Nanobody variants against a Sporolactobacillus DNA-packaging protein

Target sequence: MSEPNELMTLDELKTRLGITDDSQNDKLQIDLDDAVAEACDWCHRDFYDSDGNPAMPEPIKKGITLLIKIDQSADPADAAVISESIGGMSQTFSADPTARYGRVHALWKPYRKVRFV

Starting nanobody: EVQLLESGGGLVQAGDSLRLSCAASGRTSSILAMGWFRQAPGKEREFVAAINLVFGSTYYADSVKGRFTISRDNAKNTVYLQMNSLKPEDTAIYYCAASKSRSRSLMYRLEAYLYWGQGTQVTVSS

Co-folded model of the target and the binder:
Amino acid sequence: MSEPNELMTLDELKTRLGITDDSQNDKLQIDLDDAVAEACDWCHRDFYDSDGNPAMPEPIKKGITLLIKIDQSADPADAAVISESIGGMSQTFSADPTARYGRVHALWKPYRKVRFV
Amino acid sequence: EVQLLESGGGLVQAGDSLRLSCAASGRTSSILAMGWFRQAPGKEREFVAAINLVFGSTYYADSVKGRFTISRDNAKNTVYLQMNSLKPEDTAIYYCAASKSRSRSLMYRLEAYLYWGQGTQVTVSS
């Protein structure tokens, strides 16, 4: 059982997020582990090569970083407000609760295997 | 505020199927998971099924695996619970619930769900 995530390290995540202190490490590690599991599940892949070495593609790591950034946003309700105030003449369908994660889907989709079993 | 409206409950015979619907309205952009809980007379409310609205992963109580399917409408804030092979022990009030968290460890926890519907009765006679 791999307790620390081998596919993407906490130090790597912190570098991508620009975090230099250790005050949030426990929370960030939990968030990272969840995001890696999400990517593997959604893509139907474990992201290890044939020798058993971690081989997570850069777009997957970018999506993990972006996913965590989106989850940390201060006001997830802003999409509904935006549809009323700024783009709102015909934007009610863009208030879909998953619309904020569209770039994550776009980054991961080329790596997604089809599951027919 | 988020409002949840269940429909589709009723009285059926053992072995029958029912489909429950839950429509979410209001400030739904913060909702990342939706699920179903149920409460039989004299029992505590228990987890039935949940869906991660961002990635589509689904979670089920062991007692309903293989019989119930949670799904969602891609274009709308609506989730469904397809209940097949119903048994008398499935009799309960079924509640739709919504959460701001998509965390795997919180999917089956009542405490993670901030918004609740009024419930719809499902009765399965033998």
């Amino acid at each position: 059982m791999s307790e620390p995530n081998e596919l993407m390290t906490l130090d790597e995540l912190k570098t991508r997020l620009g975090i230099t202190d250790d005050s949030q490490n426990d929370k960030l590690q939990i968030d990272l582990d969840d995001a890696v599991a999400e990517a593997c599940d959604w893509c139907h892949r474990d992201f290890y090569d044939s020798d058993g070495n971690p081989a997570m593609p850069e777009p997957i790591k970018k999506g993990i970083t972006l996913l965590i950034k989106i989850d940390q946003s201060a006001d997830p309700a802003d999409a509904a407000v935006i549809s009323e105030s700024i783009g709102g003449m015909s934007q009610t369908f863009s208030a879909d609760p998953t619309a904020r994660y569209g770039r994550v889907h776009a980054l991961w989709k080329p790596y997604r295997k089809v599951r027919f079993v | 505020e988020v409002q949840l409206l269940e429909s589709g409950g009723g009285l059926v015979q053992a072995g029958d199927s029912l489909r429950l619907s839950c429509a979410a309205s209001g400030r739904t952009s913060s909702i990342l998971a939706m699920g179903w809980f149920r409460q039989a007379p004299g029992k505590e409310r228990e987890f039935v099924a949940a869906i991660n609205l961002v990635f589509g992963s689904t979670y089920y109580a062991d007692s309903v695996k293989g019989r119930f399917t949670i799904s969602r409408d891609n274009a709308k804030n609506t989730v469904y619970l397809q209940m097949n092979s119903l048994k008398p022990e499935d009799t309960a009030i079924y509640y739709c619930a919504a959460s701001k968290s998509r965390s795997r460890s919180l999917m089956y926890r009542l405490e993670a769900y901030l918004y609740w519907g009024q419930g719809t009765q499902v009765t399965v006679s033998s």

The site lay on target helices carrying the acidic Asp34, Glu38, Asp41 and Asp71 and the hydrophobic Trp42, Leu67, Val104 and Trp108, beside a loop carrying Pro97 and Tyr101. The binder met it with CDR2 and CDR3. All structures and binding effects described here were computed, not measured. Numbering runs sequentially along each chain, without an antibody scheme.

The first mutant combined the binder replacements Phe55Ile and Arg104Asn. Phe55, in CDR2, had nestled among the target's Glu38, Trp42, Leu67, Val104, His105 and Trp108, while Arg104, in CDR3, formed a salt bridge with the target's Asp41. The pair brought a steep decline in predicted binding. No reliable pose emerged, and losing either the ring or the charge could have been responsible.

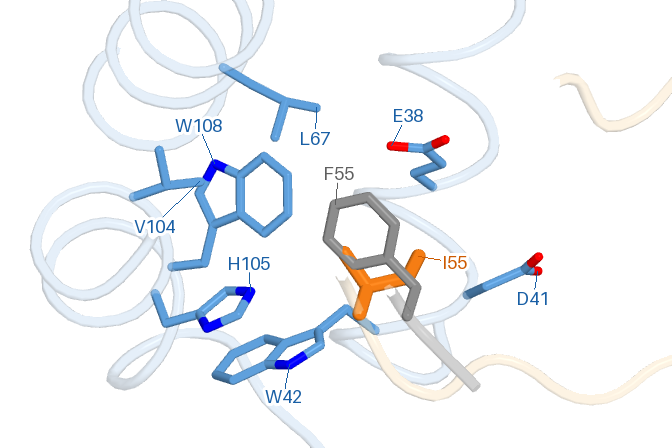
Phe55Ile near the target's Glu38, Trp42 and Trp108, with the old side chain gray, the new one orange and target residues blue. In every panel, a dashed line is a polar contact in that particular model; the discussion ignores those that don't recur across predictions.

Next came Leu32Met and Phe55Tyr. Leu32, in CDR1, had only grazed the target's Pro97 and Tyr101, while Phe55 filled the pocket by its Trp42. Predicted affinity fell far below that of the current lead, still the starting design. The model could not place this mutant with confidence. A hydroxyl may be hard to bury in that pocket, though Met32 could not be excluded.

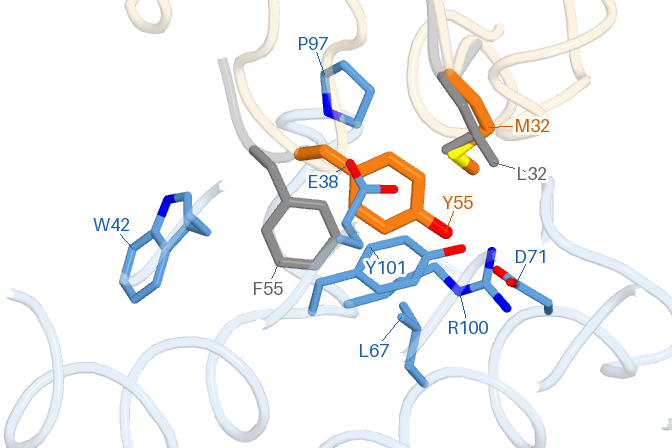
Phe55Tyr and Leu32Met laid onto the earlier pose, with the target's Trp42, Leu67, Pro97 and Tyr101.

Ser30Arg and Leu53Val changed a CDR1 serine with no steady contact and a CDR2 leucine that brushed the target's Thr98. They left predicted binding essentially unaltered and were not kept. Val53 packed against the target's Pro97 and the binder's Arg102 gained contacts, but Arg30 sat near the target's Arg100, where repulsion may have offset any benefit.

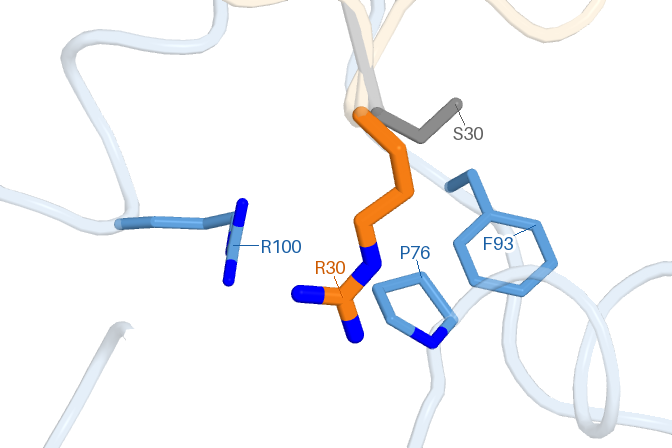
Ser30Arg near the target's Phe93 and Arg100, with the old binder laid onto the new pose.

Ser30Arg was then paired with Phe55Thr, which replaced the ring lying against the target's Trp42 and Trp108. The result was a sharp drop in predicted binding, with no dependable pose. Since Arg30 had been tolerated in the previous mutant, the likelier cause was threonine, too small and polar to fill the pocket.

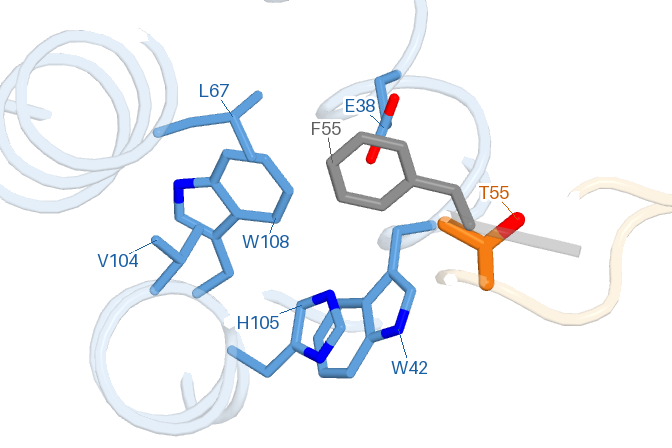
Phe55Thr among the target's Trp42, Leu67, His105 and Trp108.

Ser57Ile in CDR2 and Ser103Ala in CDR3 replaced serines that had made only glancing contact with the target's Glu38 and Asp34, respectively. Predicted affinity rose greatly, and this mutant became the current lead. Ile57 packed on the target's Asp41 and Trp42, whereas Ala103 remained marginal. The binder's Ser29 also reached the target's Ala95, and its Arg102 hydrogen-bonded to the target's Tyr101. Extra hydrophobic cover on Trp42 was a plausible reason, although neither replacement was tested alone.

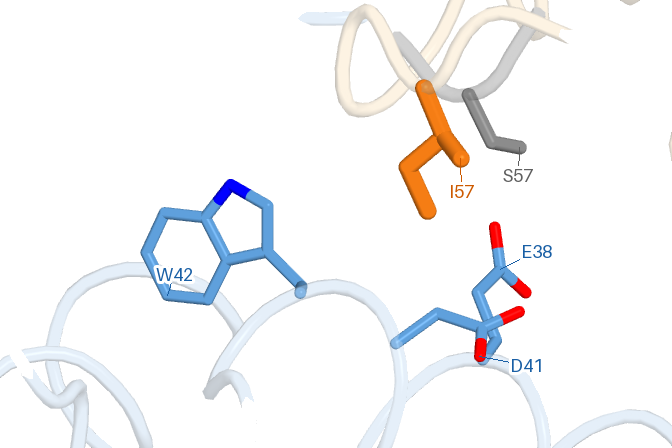
Ser57Ile beside the target's Glu38, Asp41 and Trp42.

That lead next received Ser29Ala and Arg102Asn. Ser29 had rested on the target's Ala95, and Arg102 had formed salt bridges with its Glu38 and Asp71 while contacting its Tyr101. The pair produced much weaker predicted binding and no credible pose. Asparagine lacks the reach and charge to link those acids, which probably mattered more than the serine.

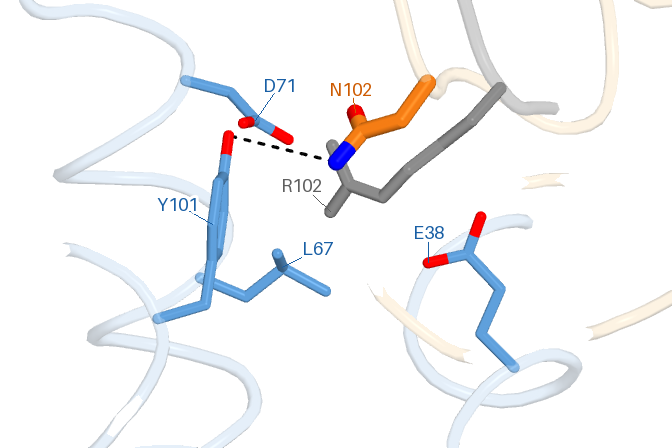
Arg102Asn with the target's Glu38, Leu67, Asp71 and Tyr101.

Asn52His and Ala103Asn altered a CDR2 residue hydrogen-bonded to the target's Glu38 and the alanine at the edge of its Asp34. Predicted binding declined severely. The pose was too uncertain to read, but either larger side chain might have crowded the acidic helix.

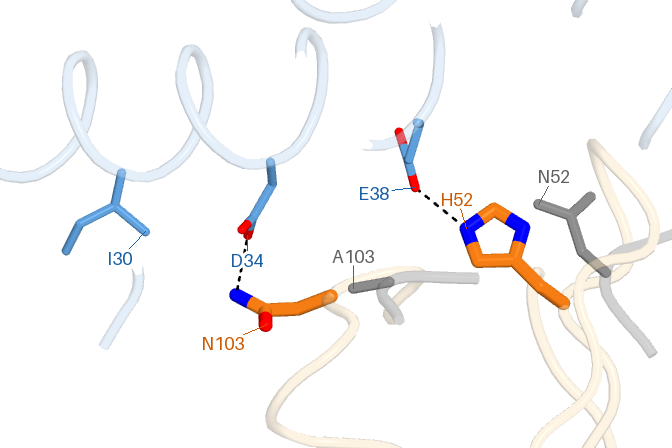
Asn52His and Ala103Asn opposite the target's Ile30, Asp34 and Glu38.

Leu53Arg and Phe55Trp replaced the leucine that skimmed the target's Thr98 and the ring seated by its Trp42. Predicted affinity roughly matched that of the current lead, which was retained. Trp55 occupied the same pocket and added a hydrogen bond to the target's Glu38. Arg53 lay on the target's Pro97, and the binder's Asn74 reached the target's Asp96. The pocket apparently accepted a larger aromatic ring, though the added contacts brought no net gain.

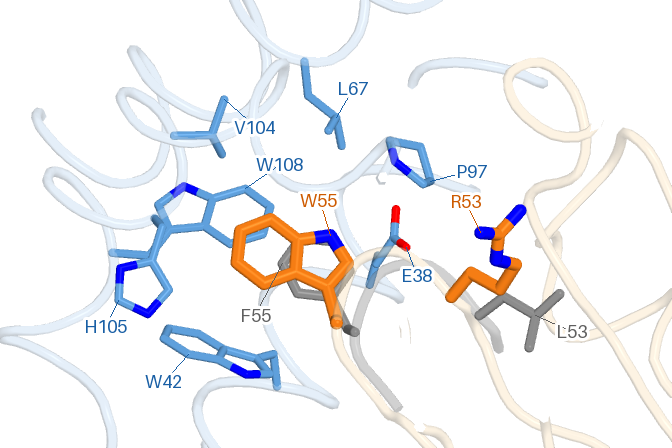
Phe55Trp and Leu53Arg with the target's Glu38, Trp42, Pro97 and Trp108.

Ser29Lys and Arg102Ala revisited the serine on the target's Ala95 and the arginine between its Glu38 and Asp71. They gave far weaker predicted binding, and no pose could be trusted. Alanine can form neither salt bridge, so the arginine again seemed the costlier loss, although Lys29 may have contributed.

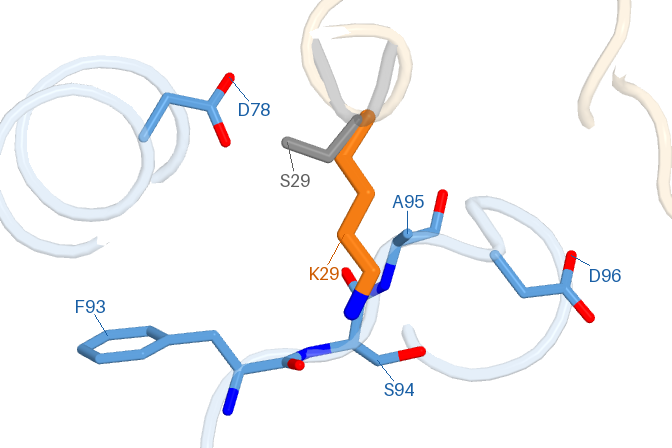
Ser29Lys laid onto the earlier pose, near the target's Phe93, Ala95 and Asp96.

Ile31Thr in CDR1 and Ser105Arg in CDR3 changed residues that had just reached the target's Pro97 and Asp34, respectively. Together they brought a clear improvement in predicted binding, and the mutant became the current lead. Arg105 packed against the target's Asp34 and formed a salt bridge with it, and Ala103 settled onto the same aspartate. Thr31 stayed peripheral, while the binder's Ser29 and Leu32 lost their packing on the target's loop. The new charge pair was the likeliest explanation, though it was not isolated.

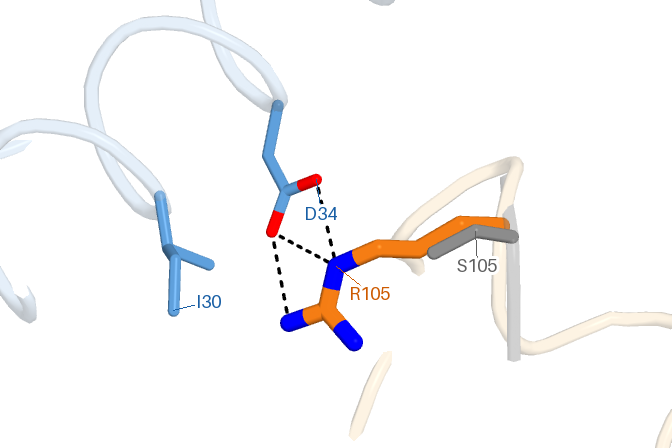
Ser105Arg beside the target's Ile30 and Asp34.

On this lead, Ile57Phe and Arg104Pro replaced the isoleucine on the target's Asp41 and Trp42 and the arginine contacting its Ala37 and Asp41. Predicted affinity decreased sharply. Phe57 kept the same partners, but Pro104 made no steady contact and the pose shifted. The binder's Phe55 lost its backbone hydrogen bond to the target's Trp42, and its Arg102 left the target's Tyr101. The missing salt bridge, a loop constrained by proline or the bulkier ring could each have contributed.

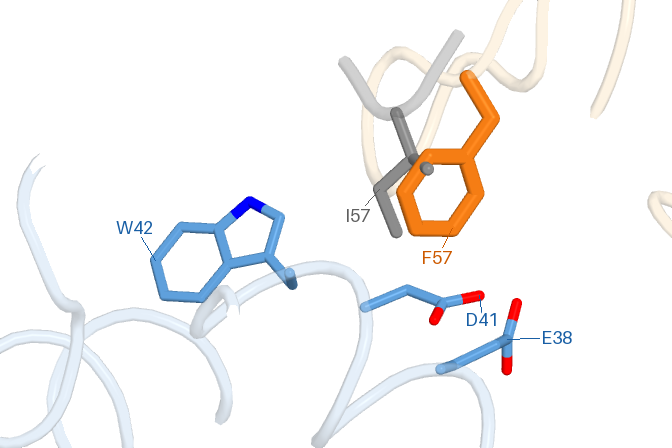
Ile57Phe against the target's Glu38, Asp41 and Trp42.

Leu53Val and Ala103Arg changed the leucine near the target's Thr98 and the alanine packed on its Asp34. The outcome was much weaker predicted binding. Arg103 formed salt bridges with the target's Asp31 and Asp34 but approached its Lys27. The pose moved, and the binder's Ile57, Arg102 and Arg105 each lost packing. Val53, again on the target's Pro97, had been tolerated earlier, so the long arginine probably cost more in fit than it gained in charge pairing.

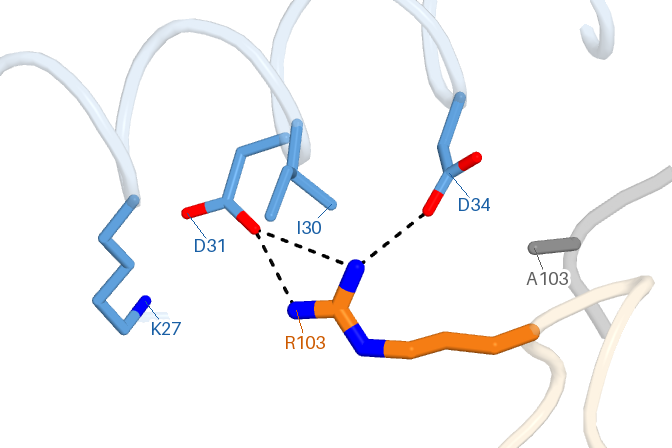
Ala103Arg among the target's Lys27, Asp31 and Asp34.

Asn52Arg and Arg105Lys replaced the binder's partners for the target's Glu38 and Asp34, respectively. Predicted binding declined steeply, and the model settled on no convincing pose. Lysine preserved the charge at 105, so crowding by arginine at 52 seemed the likelier cause, consistent with the earlier histidine mutant.

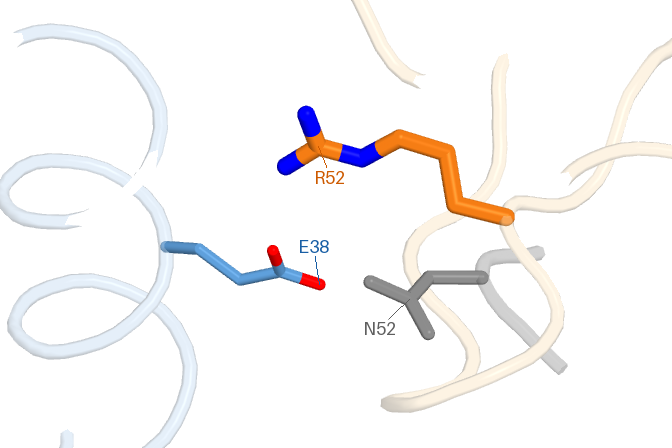
Asn52Arg next to the target's Glu38.

Tyr59Phe was combined with Arg102Asn. Tyr59, in CDR2, had hydrogen-bonded to the target's Asp41, and Arg102 had linked its Glu38 and Asp71. Predicted affinity fell far short of the current lead, with no reliable pose. Every mutant lacking Arg102 had behaved this way, so the value of the tyrosine hydroxyl remained unresolved.

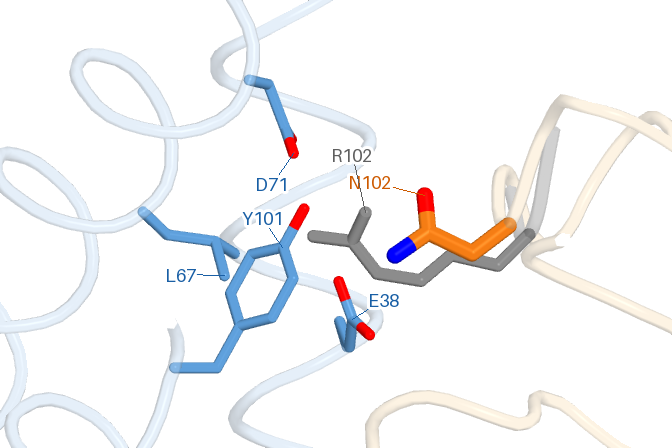
Arg102Asn laid onto the earlier pose, with the target's Glu38, Asp71 and Tyr101.

Val54Ile and Arg104Trp altered the CDR2 valine on the target's Tyr101 and the arginine paired with its Asp41. They produced considerably weaker predicted binding. Ile54 added contact with the target's Pro97, and Trp104 still lay on its Ala37, but the salt bridge was gone. The pose shifted, costing Phe55 its backbone hydrogen bond and Arg102 its hold on the target's Tyr101. Packing at 104 apparently could not substitute for charge, though Ile54 may have shared the blame.

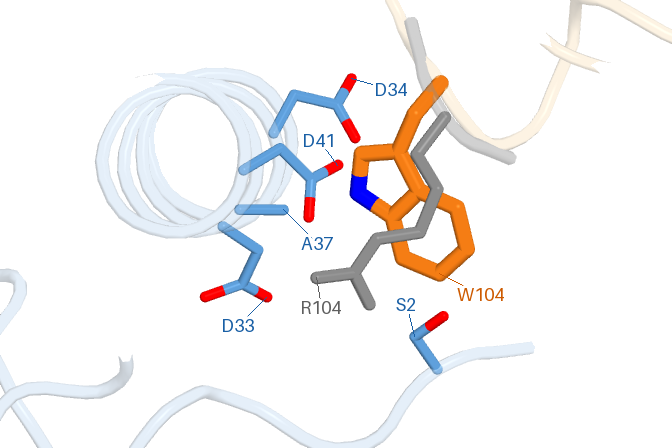
Arg104Trp near the target's Asp34, Ala37 and Asp41.

Val54Met and Ile57Phe enlarged the binder residues resting on the target's Tyr101 and on its Asp41 and Trp42. The result was a large decline in predicted binding. Met54 spread across the target's Pro97, Thr98 and Tyr101, and Phe57 kept the isoleucine's partners, but Phe55 again lost its backbone hydrogen bond to the target's Trp42. Bulkier neighbors may have unseated Phe55 despite the added packing.

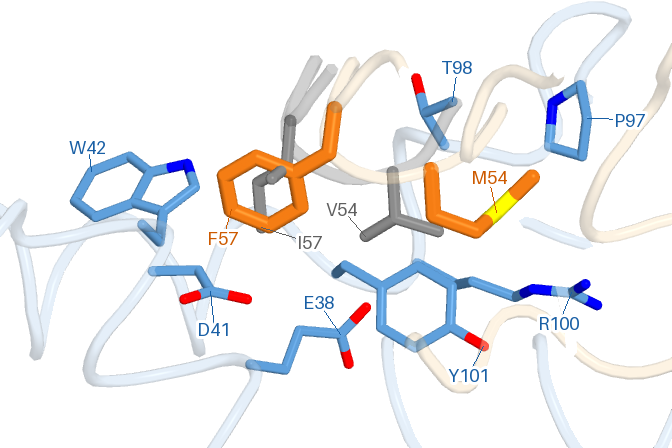
Val54Met and Ile57Phe with the target's Asp41, Trp42, Pro97 and Tyr101.

The best design overall carried Ile31Thr, Ser57Ile, Ser103Ala and Ser105Arg. It was predicted to bind far better than the starting nanobody, through a confidently modelled interface.

Final sequence: EVQLLESGGGLVQAGDSLRLSCAASGRTSSTLAMGWFRQAPGKEREFVAAINLVFGITYYADSVKGRFTISRDNAKNTVYLQMNSLKPEDTAIYYCAASKSRARRLMYRLEAYLYWGQGTQVTVSS

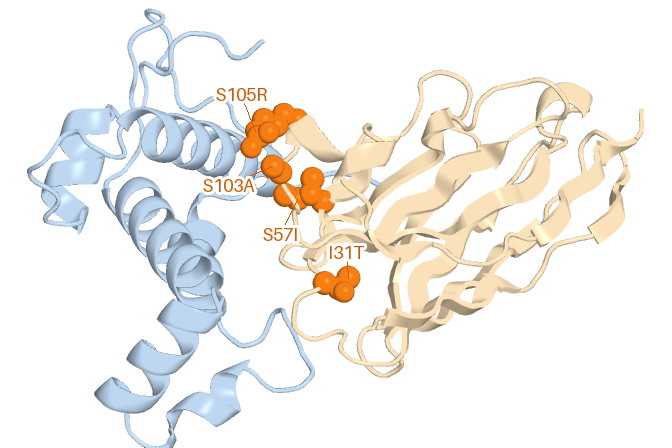
The final complex, with the target pale blue, the binder pale orange and side chains differing from the start shown as orange spheres.

Overall, the predictions favored a binder that met the target's hydrophobic pocket with CDR2 and its acids with CDR3. In CDR2, that meant phenylalanine or possibly tryptophan at 55, flanked by the compact Val54 on the target's Tyr101 and Ile57 on its Trp42, with Asn52 and Tyr59 hydrogen-bonding to its Glu38 and Asp41. In CDR3, it meant Arg102 for the target's Glu38 and Asp71, Arg104 for its Asp41 and Arg105 for its Asp34, with a small residue at 103. Binder positions 30 and 53 appeared tolerant.

Because replacements came in pairs, these preferences were inferences. The predictions argued against removing Arg102 or Arg104, placing isoleucine, threonine or tyrosine at 55, and adding bulk at 52, 54, 57 or 103. Even on this acidic surface, extra positive charge was favored only where it fitted without displacing the binder.